Substitutions in a minibinder against nucleoid-associated protein HY723_00270

Target, nucleoid-associated protein HY723_00270 from a Chloroflexota bacterium: MGMNRDMMARLQQMQERALKAQADLAEQVVEGTAGGGAVAIAITGGLAVKWLKIDAEVVDPGDVEMLEDLVTAALNEALQKVQELQTQQIAGLAGQFGLNLPR

Starting binder, 93 residues: SPLVNTGLFILPFAEFVVEQIDAMTPDEVEENKETAELILLAAIMIVERLEKKAKEEGDEEAARELREILEKIKELRRKLRRIVRRKKRERNQ

Here is the predicted structure of the unmutated complex.
Amino acid sequence: MGMNRDMMARLQQMQERALKAQADLAEQVVEGTAGGGAVAIAITGGLAVKWLKIDAEVVDPGDVEMLEDLVTAALNEALQKVQELQTQQIAGLAGQFGLNLPR
Amino acid sequence: SPLVNTGLFILPFAEFVVEQIDAMTPDEVEENKETAELILLAAIMIVERLEKKAKEEGDEEAARELREILEKIKELRRKLRRIVRRKKRERNQ
Repeated sequence: MGMNRDMMARLQQMQERALKAQADLAEQVVEGTAGGGAVAIAITGGLAVKWLKIDAEVVDPGDVEMLEDLVTAALNEALQKVQELQTQQIAGLAGQFGLNLPR
Repeated sequence: SPLVNTGLFILPFAEFVVEQIDAMTPDEVEENKETAELILLAAIMIVERLEKKAKEEGDEEAARELREILEKIKELRRKLRRIVRRKKRERNQ
């Protein structure tokens, strides 16, 4: 019983830190933009949309495809930033556990 | 599902750990193998708890997705053990 107490404590700590890392990621907000900032979207690391802002100057009823492209591009940039954030959280978590990362 | 989203974070973390061990020298693996095994065990226990919670909530789709994630992490643990055995043989040469 006592021989494994340190390992059990490490295991519990690892679980708590992993769950905290995910919770922290889910609360973080990133922004994607397109059209020089004419379209901006904010999403969380948990992929919840916080807001979308569109400059009236880029809203043209005669060219809806341009607006669709701008919104799509802004969203894709935001999603890329979430992926970068997740990668950073994963690497940081591994370092907290004492893994020596190779170069 | 929040439960599935958590599992989808744990899986790539487990994948990263195995990838790091695979990239290490045999001496580095010897220093890190116990920690890597504990991390994968923790990952399995987290996802088992998530699957159980999804079942208790009646979310059968989430439970199925979490079971699939769990099986992938178990495969990663088996892969880790194969890597560790290979690196041990290389160290002894």

The site was largely hydrophobic. Binder helix 1 laid F9, F13 and F16 along a target surface that included I90, L93 and A94, and reached the target loop at L99 to P102. Binder helix 2 ran along the target helix bearing R10, L11, M14 and Q15.

All structures and binding outcomes here were computed, and none came from an assay. Each design was made from the best one so far, the incumbent, and compared with it. Substitutions always refer to the binder.

1. The predicted outcome of N5K with L41P was a large loss of binding. Binder N5 had only grazed target Q22 and G46, while L41 had rested on target L11. The variant had no reliable bound pose. Proline may have disrupted helix 2, although its effect could not be separated from the lysine's.

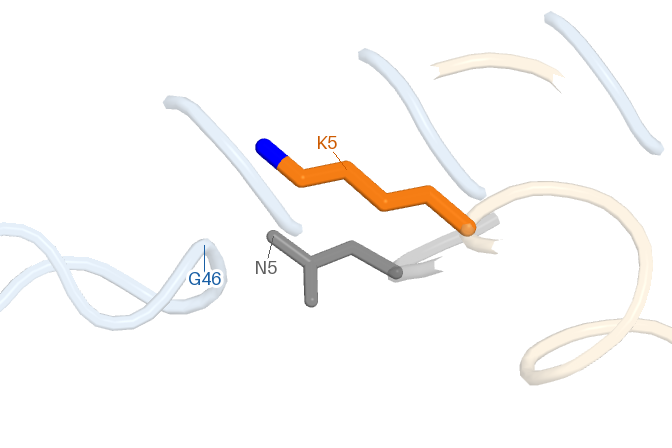
N5K is shown near target G46, with the old side chain gray, the new one orange and the target blue. Dashes in these pictures mark polar contacts in a single prediction; the text goes by what most predictions agree on, which may be fewer bonds.

2. Predicted affinity for the F9R and M45A variant fell sharply. Binder F9 had nestled among target A21, Q22, L25, Q86, I90 and L93, and M45 had covered target L11 and Q15. No convincing complex remained, plausibly because a charge entered a mostly nonpolar pocket while helix 2 lost packing surface.

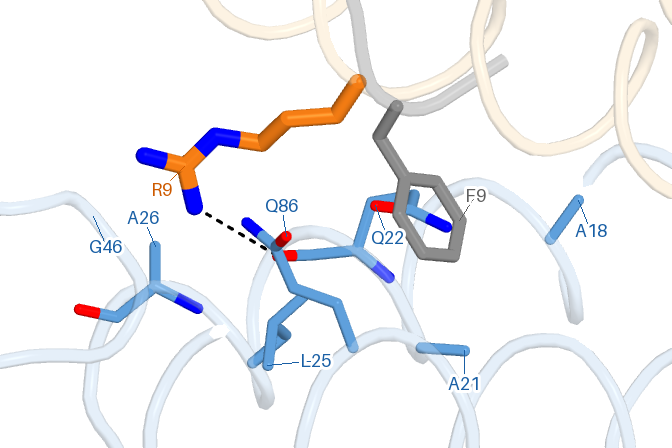
F9R is shown with target A18, A21, Q22, L25 and Q86.

3. By the model's reckoning, the L8M and Q20F variant was a much weaker binder than the incumbent. On helix 1, L8 had brushed target Q86 and Q20 had lain against target L101 and P102. The variant could not be placed with confidence, and the old contacts did not explain why.

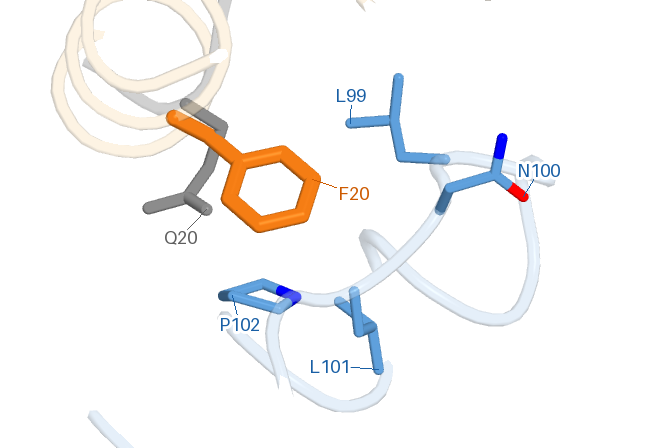
Q20F is shown beside target L99, N100, L101 and P102.

4. The I21D and L38F changes badly hurt modelled binding. Binder I21 had made no lasting target contact, whereas L38 had sat against target R10 and M14. The pose became uncertain. Aspartate may have destabilized helix 1, or the phenyl ring may have fitted poorly in leucine's place.

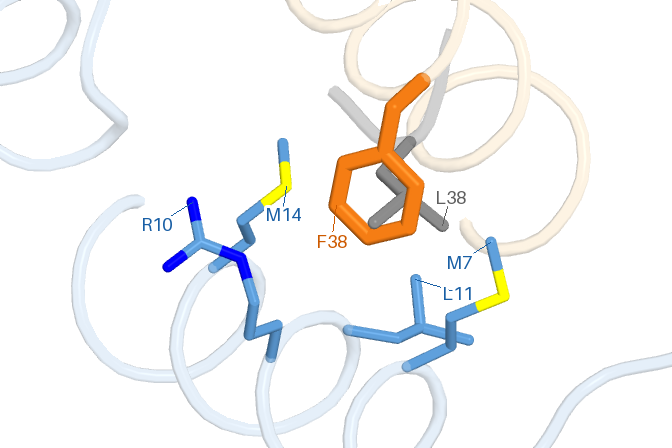
L38F is shown with target M7, R10, L11 and M14.

5. F13Y with L38M probably impaired binding severely, as the prediction gave no dependable pose. Binder F13 had met target I90, L93, A94 and F97, and L38 had met target R10 and M14. Both substitutions were chemically mild, but they altered both contact helices at once, and neither could be singled out.

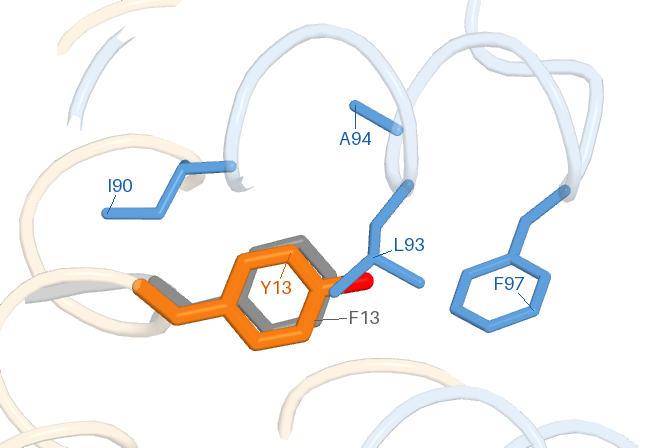
F13Y is shown with target I90, L93, A94 and F97.

6. The computed result of V17I with I39T was a steep loss of engagement. Binder I17 kept valine's contact with target L99 and added A94. On helix 2, T39 kept target F97 but gave up M14 and L99, suggesting that a smaller, polar side chain covered this greasy patch poorly.

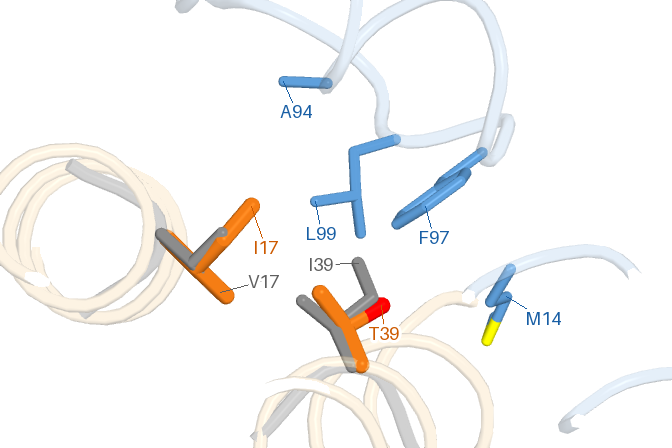
I39T and V17I are shown with target M14, A94, F97 and L99.

7. Expected affinity for the F9V and V17F variant dropped a long way, and no trustworthy pose emerged. Valine was probably too short to span the pocket from target A21 to L93 as binder F9 had. A ring at binder position 17 may also have crowded target L99.

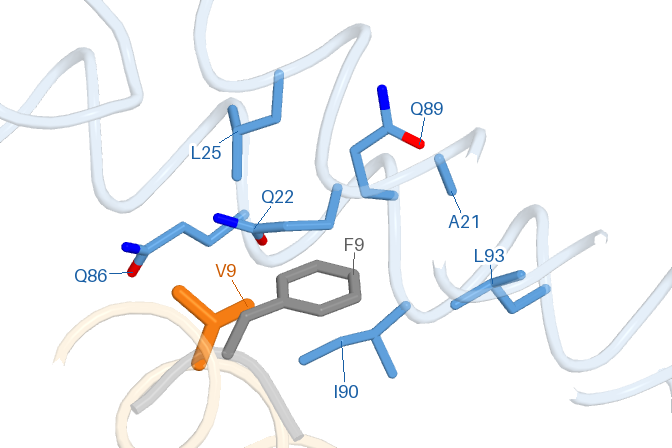
F9V is shown with target A21, Q22, L25, Q86, Q89, I90 and L93.

8. The model judged the F13L and L38I variant far weaker than the incumbent. Binder L13 retained target I90 and F97 but lost L93 and A94, and I38 only skimmed target M7, R10 and M14. Despite new contacts with the target loop, binder T35 lost its hydrogen bond to target R10, and binder I39 left target M14. Isoleucine's branching near the backbone may have unsettled this stretch of helix 2.

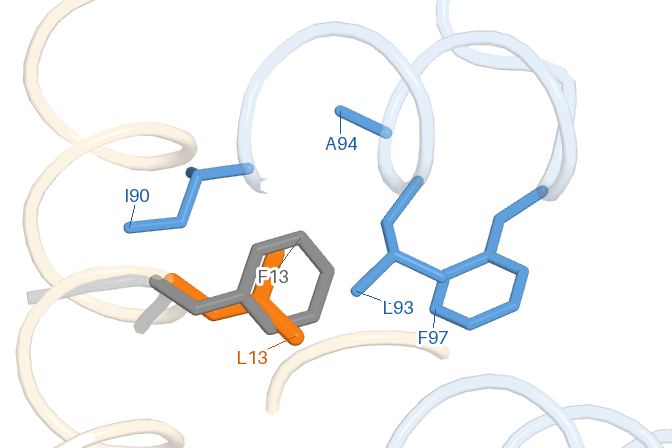
F13L is shown with target I90, L93, A94 and F97.

9. The N5M and F13M changes helped predicted binding, and this design became the incumbent. Where binder N5 had scarcely reached the target, M5 settled against target L47. Binder M13 kept only target L93 from the ring's former partners. The new hydrophobic contact may have supplied the gain, or flexible M13 may have let helix 1 seat better.

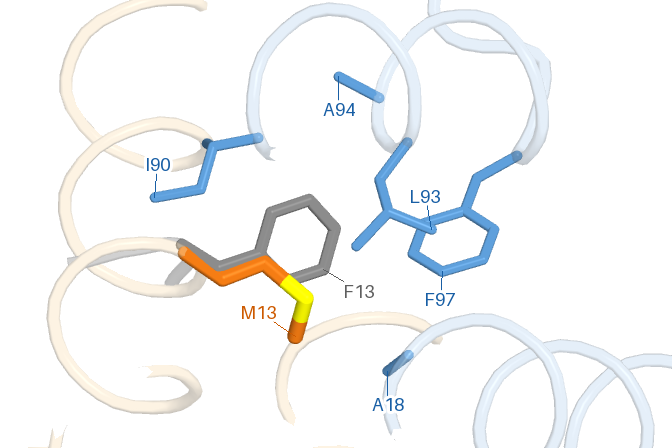
F13M is shown with target A18, I90, L93, A94 and F97.

10. I10R with A42P was predicted to impair binding greatly. Binder I10 had lightly touched target A18, and A42 had lain just within reach of target L11, M14 and Q15. No reliable complex formed. Slight contact did not necessarily mean spare room for arginine, and proline could have distorted helix 2.

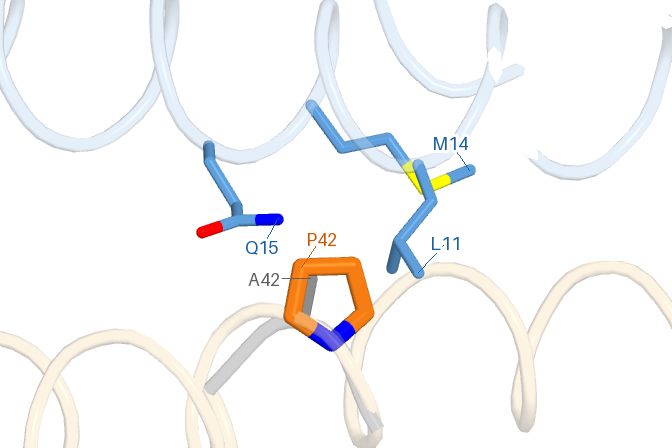
A42P is shown laid onto the earlier design's pose, with target L11, M14 and Q15.

11. The modelled outcome of F9Y with P12N was an improvement, and both joined M5 and M13 in the incumbent. Binder Y9 kept most of the ring's packing, apart from target L93, and hydrogen-bonded to target Q89. Binder N12 exchanged proline's contact with target I90 for a hydrogen bond to target Q86, while binder M13 now met target I90. Pairing with the glutamines at the pocket's rim probably helped, as may removing a proline from helix 1.

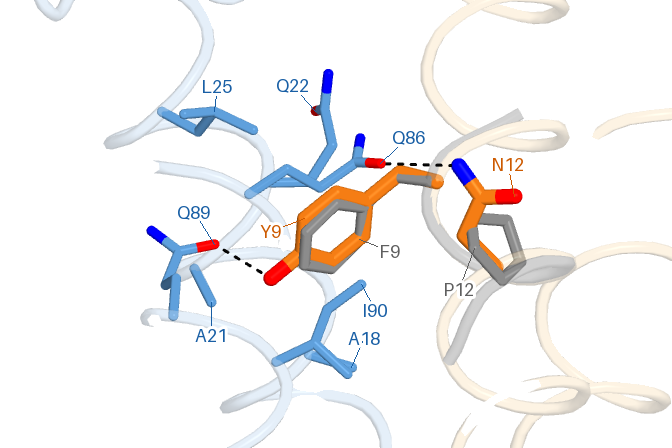
F9Y and P12N are shown with target A21, Q22, L25, Q86, Q89 and I90.

12. Predicted affinity for the I21A and M24E variant went down steeply. Binder I21 had been at the fringe of target L99, and M24, in the loop after helix 1, had leaned on target P102. The pose was no longer well defined, perhaps because this end of the binder needed hydrophobic bulk for its fold or for the target loop.

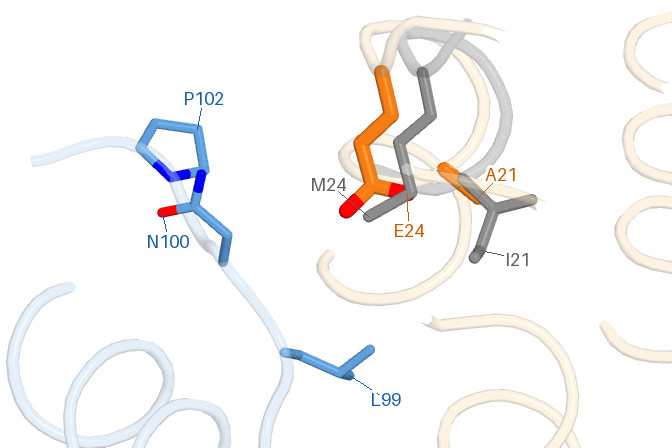
M24E and I21A are shown with target L99, N100 and P102.

13. By the model's reckoning, the M45Q and R49K variant bound about as well as the incumbent, which was retained. Binder Q45 traded packing against target L11 and Q15 for a hydrogen bond to Q15, and K49 preserved arginine's bond to that same residue. The added bond may have offset the lost packing, which extended to target M1 and M7.

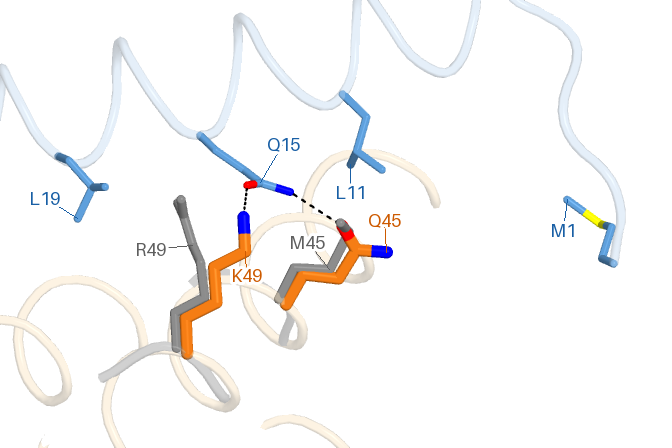
M45Q and R49K are shown with target M1, L11, Q15 and L19.

14. T6A with M13F was expected to weaken binding considerably. Binder A6 still touched target Q22 but lacked threonine's hydrogen bond to it. The restored F13 reached target L93, A94 and F97 as well as I90, so broader contact did not ensure a better design. The missing bond, the rigid ring or both may have been responsible.

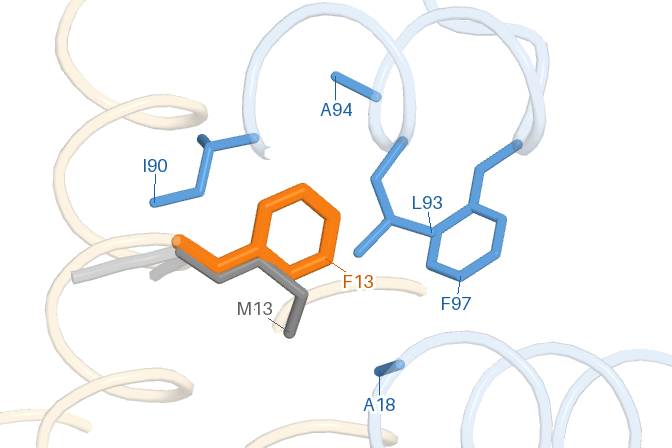
M13F is shown with target A18, I90, L93, A94 and F97.

15. The predicted effect of T35Y with I46T on engagement was a large loss. Binder Y35 lay against target R10 and G98, but lost threonine's hydrogen bond to R10 and its contact with target L99. Binder T46 kept target Q15 and L19 and added a hydrogen bond to Q15, while binder M45 lost its hold on that glutamine. The new bond apparently did not repay these losses.

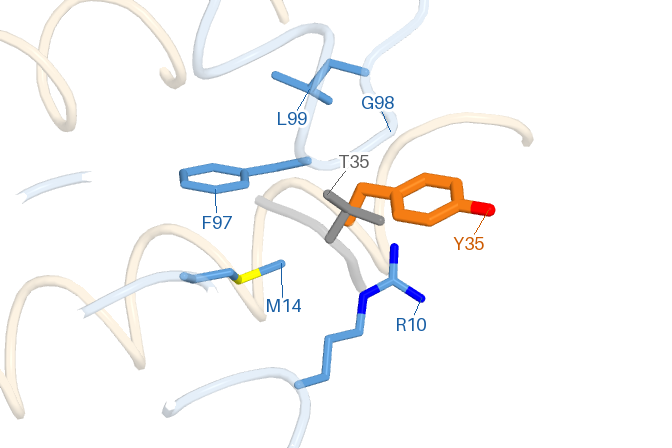
T35Y is shown with target R10, M14, F97, G98 and L99.

16. Computed affinity for the N12L and E34R variant fell heavily. Binder L12 could not keep the hydrogen bond to target Q86 and hardly met the surface, and binder Y9 also slipped off that glutamine. Position 34 of the binder made no steady contact in either form. This pointed to position 12, although an effect of the charge reversal remained possible.

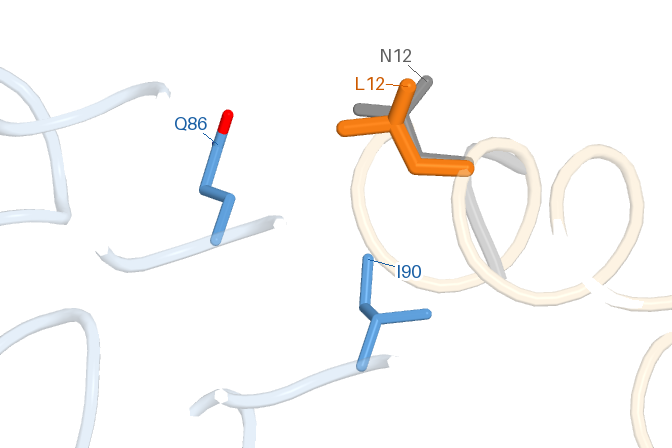
N12L is shown with target Q86 and I90.

17. The model made the E34D and L41Y variant a far weaker binder than the incumbent. Binder D34, like E34, had no lasting target contact, while Y41 kept target M3 and L11 but lost M1. So small a change did not readily explain the drop, though tyrosine's bulk or aspartate's poor helix propensity may have contributed.

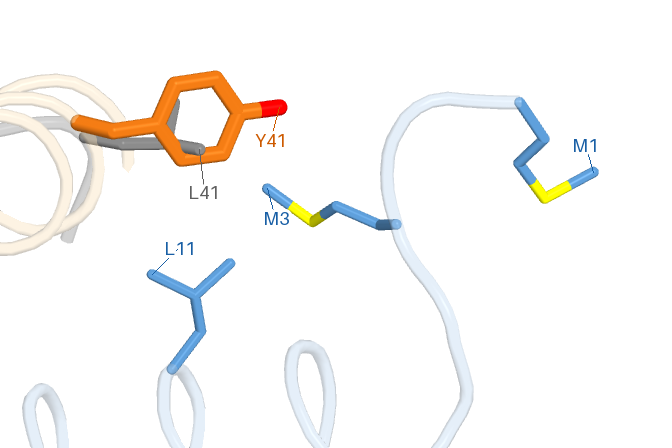
L41Y is shown with target M1, M3 and L11.

18. The M5N and M13Y changes hurt predicted binding. Binder N5 swapped packing against target L47 for a hydrogen bond to the backbone of target G46. Binder Y13 spread beyond target I90 to A18, L93 and A94, yet binder F16 lost target L101 and binder N32 lost its bond to the backbone of target N100. The pair may have shifted the binder away from that loop.

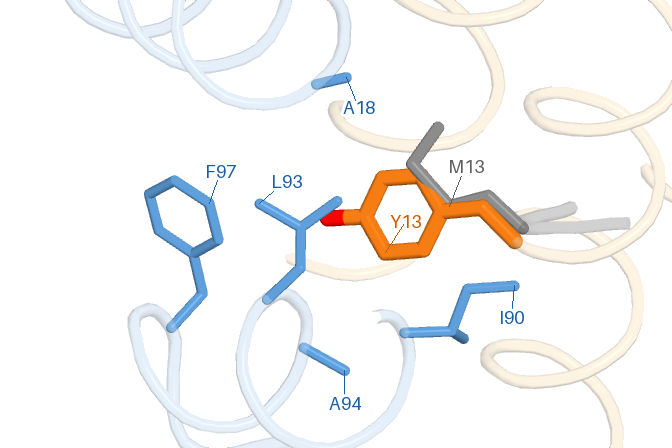
M13Y is shown with target A18, I90, L93, A94 and F97.

The best design overall was design 11, which carried N5M, F9Y, P12N and F13M. It had a confidently modelled interface and was predicted to bind better than the start.

Final binder: SPLVMTGLYILNMAEFVVEQIDAMTPDEVEENKETAELILLAAIMIVERLEKKAKEEGDEEAARELREILEKIKELRRKLRRIVRRKKRERNQ

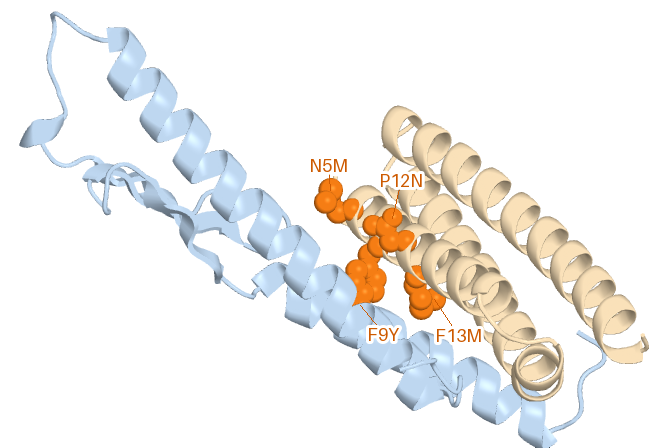
The whole final complex is shown with the target pale blue, the binder pale orange and the side chains that differ from the start as orange spheres.

The predictions favored hydrophobic packing edged with hydrogen bonds, although the paired substitutions left each position's share an inference. On binder helix 1, they favored methionine at 5 against target L47, threonine at 6 bonding to target Q22, and asparagine at 12 bonding to target Q86. Position 9 suited an aromatic ring, with tyrosine also bonding to target Q89. Flexible methionine at 13 and the untested F16 covered target I90.

On binder helix 2, the predictions favored keeping N32 and T35 for their bonds to target N100 and R10, and aliphatic L38, I39, L41 and I46 along target L11, M14 and L19. Binder positions 45 and 49 tolerated glutamine and lysine as partners for target Q15. The predictions went against designs that put proline into helix 2, charged the hydrophobic binder positions 9, 10, 21 or 24, shrank the side chains at 9 or 39, or gave up the hydrogen bonds at 6, 12 or 35.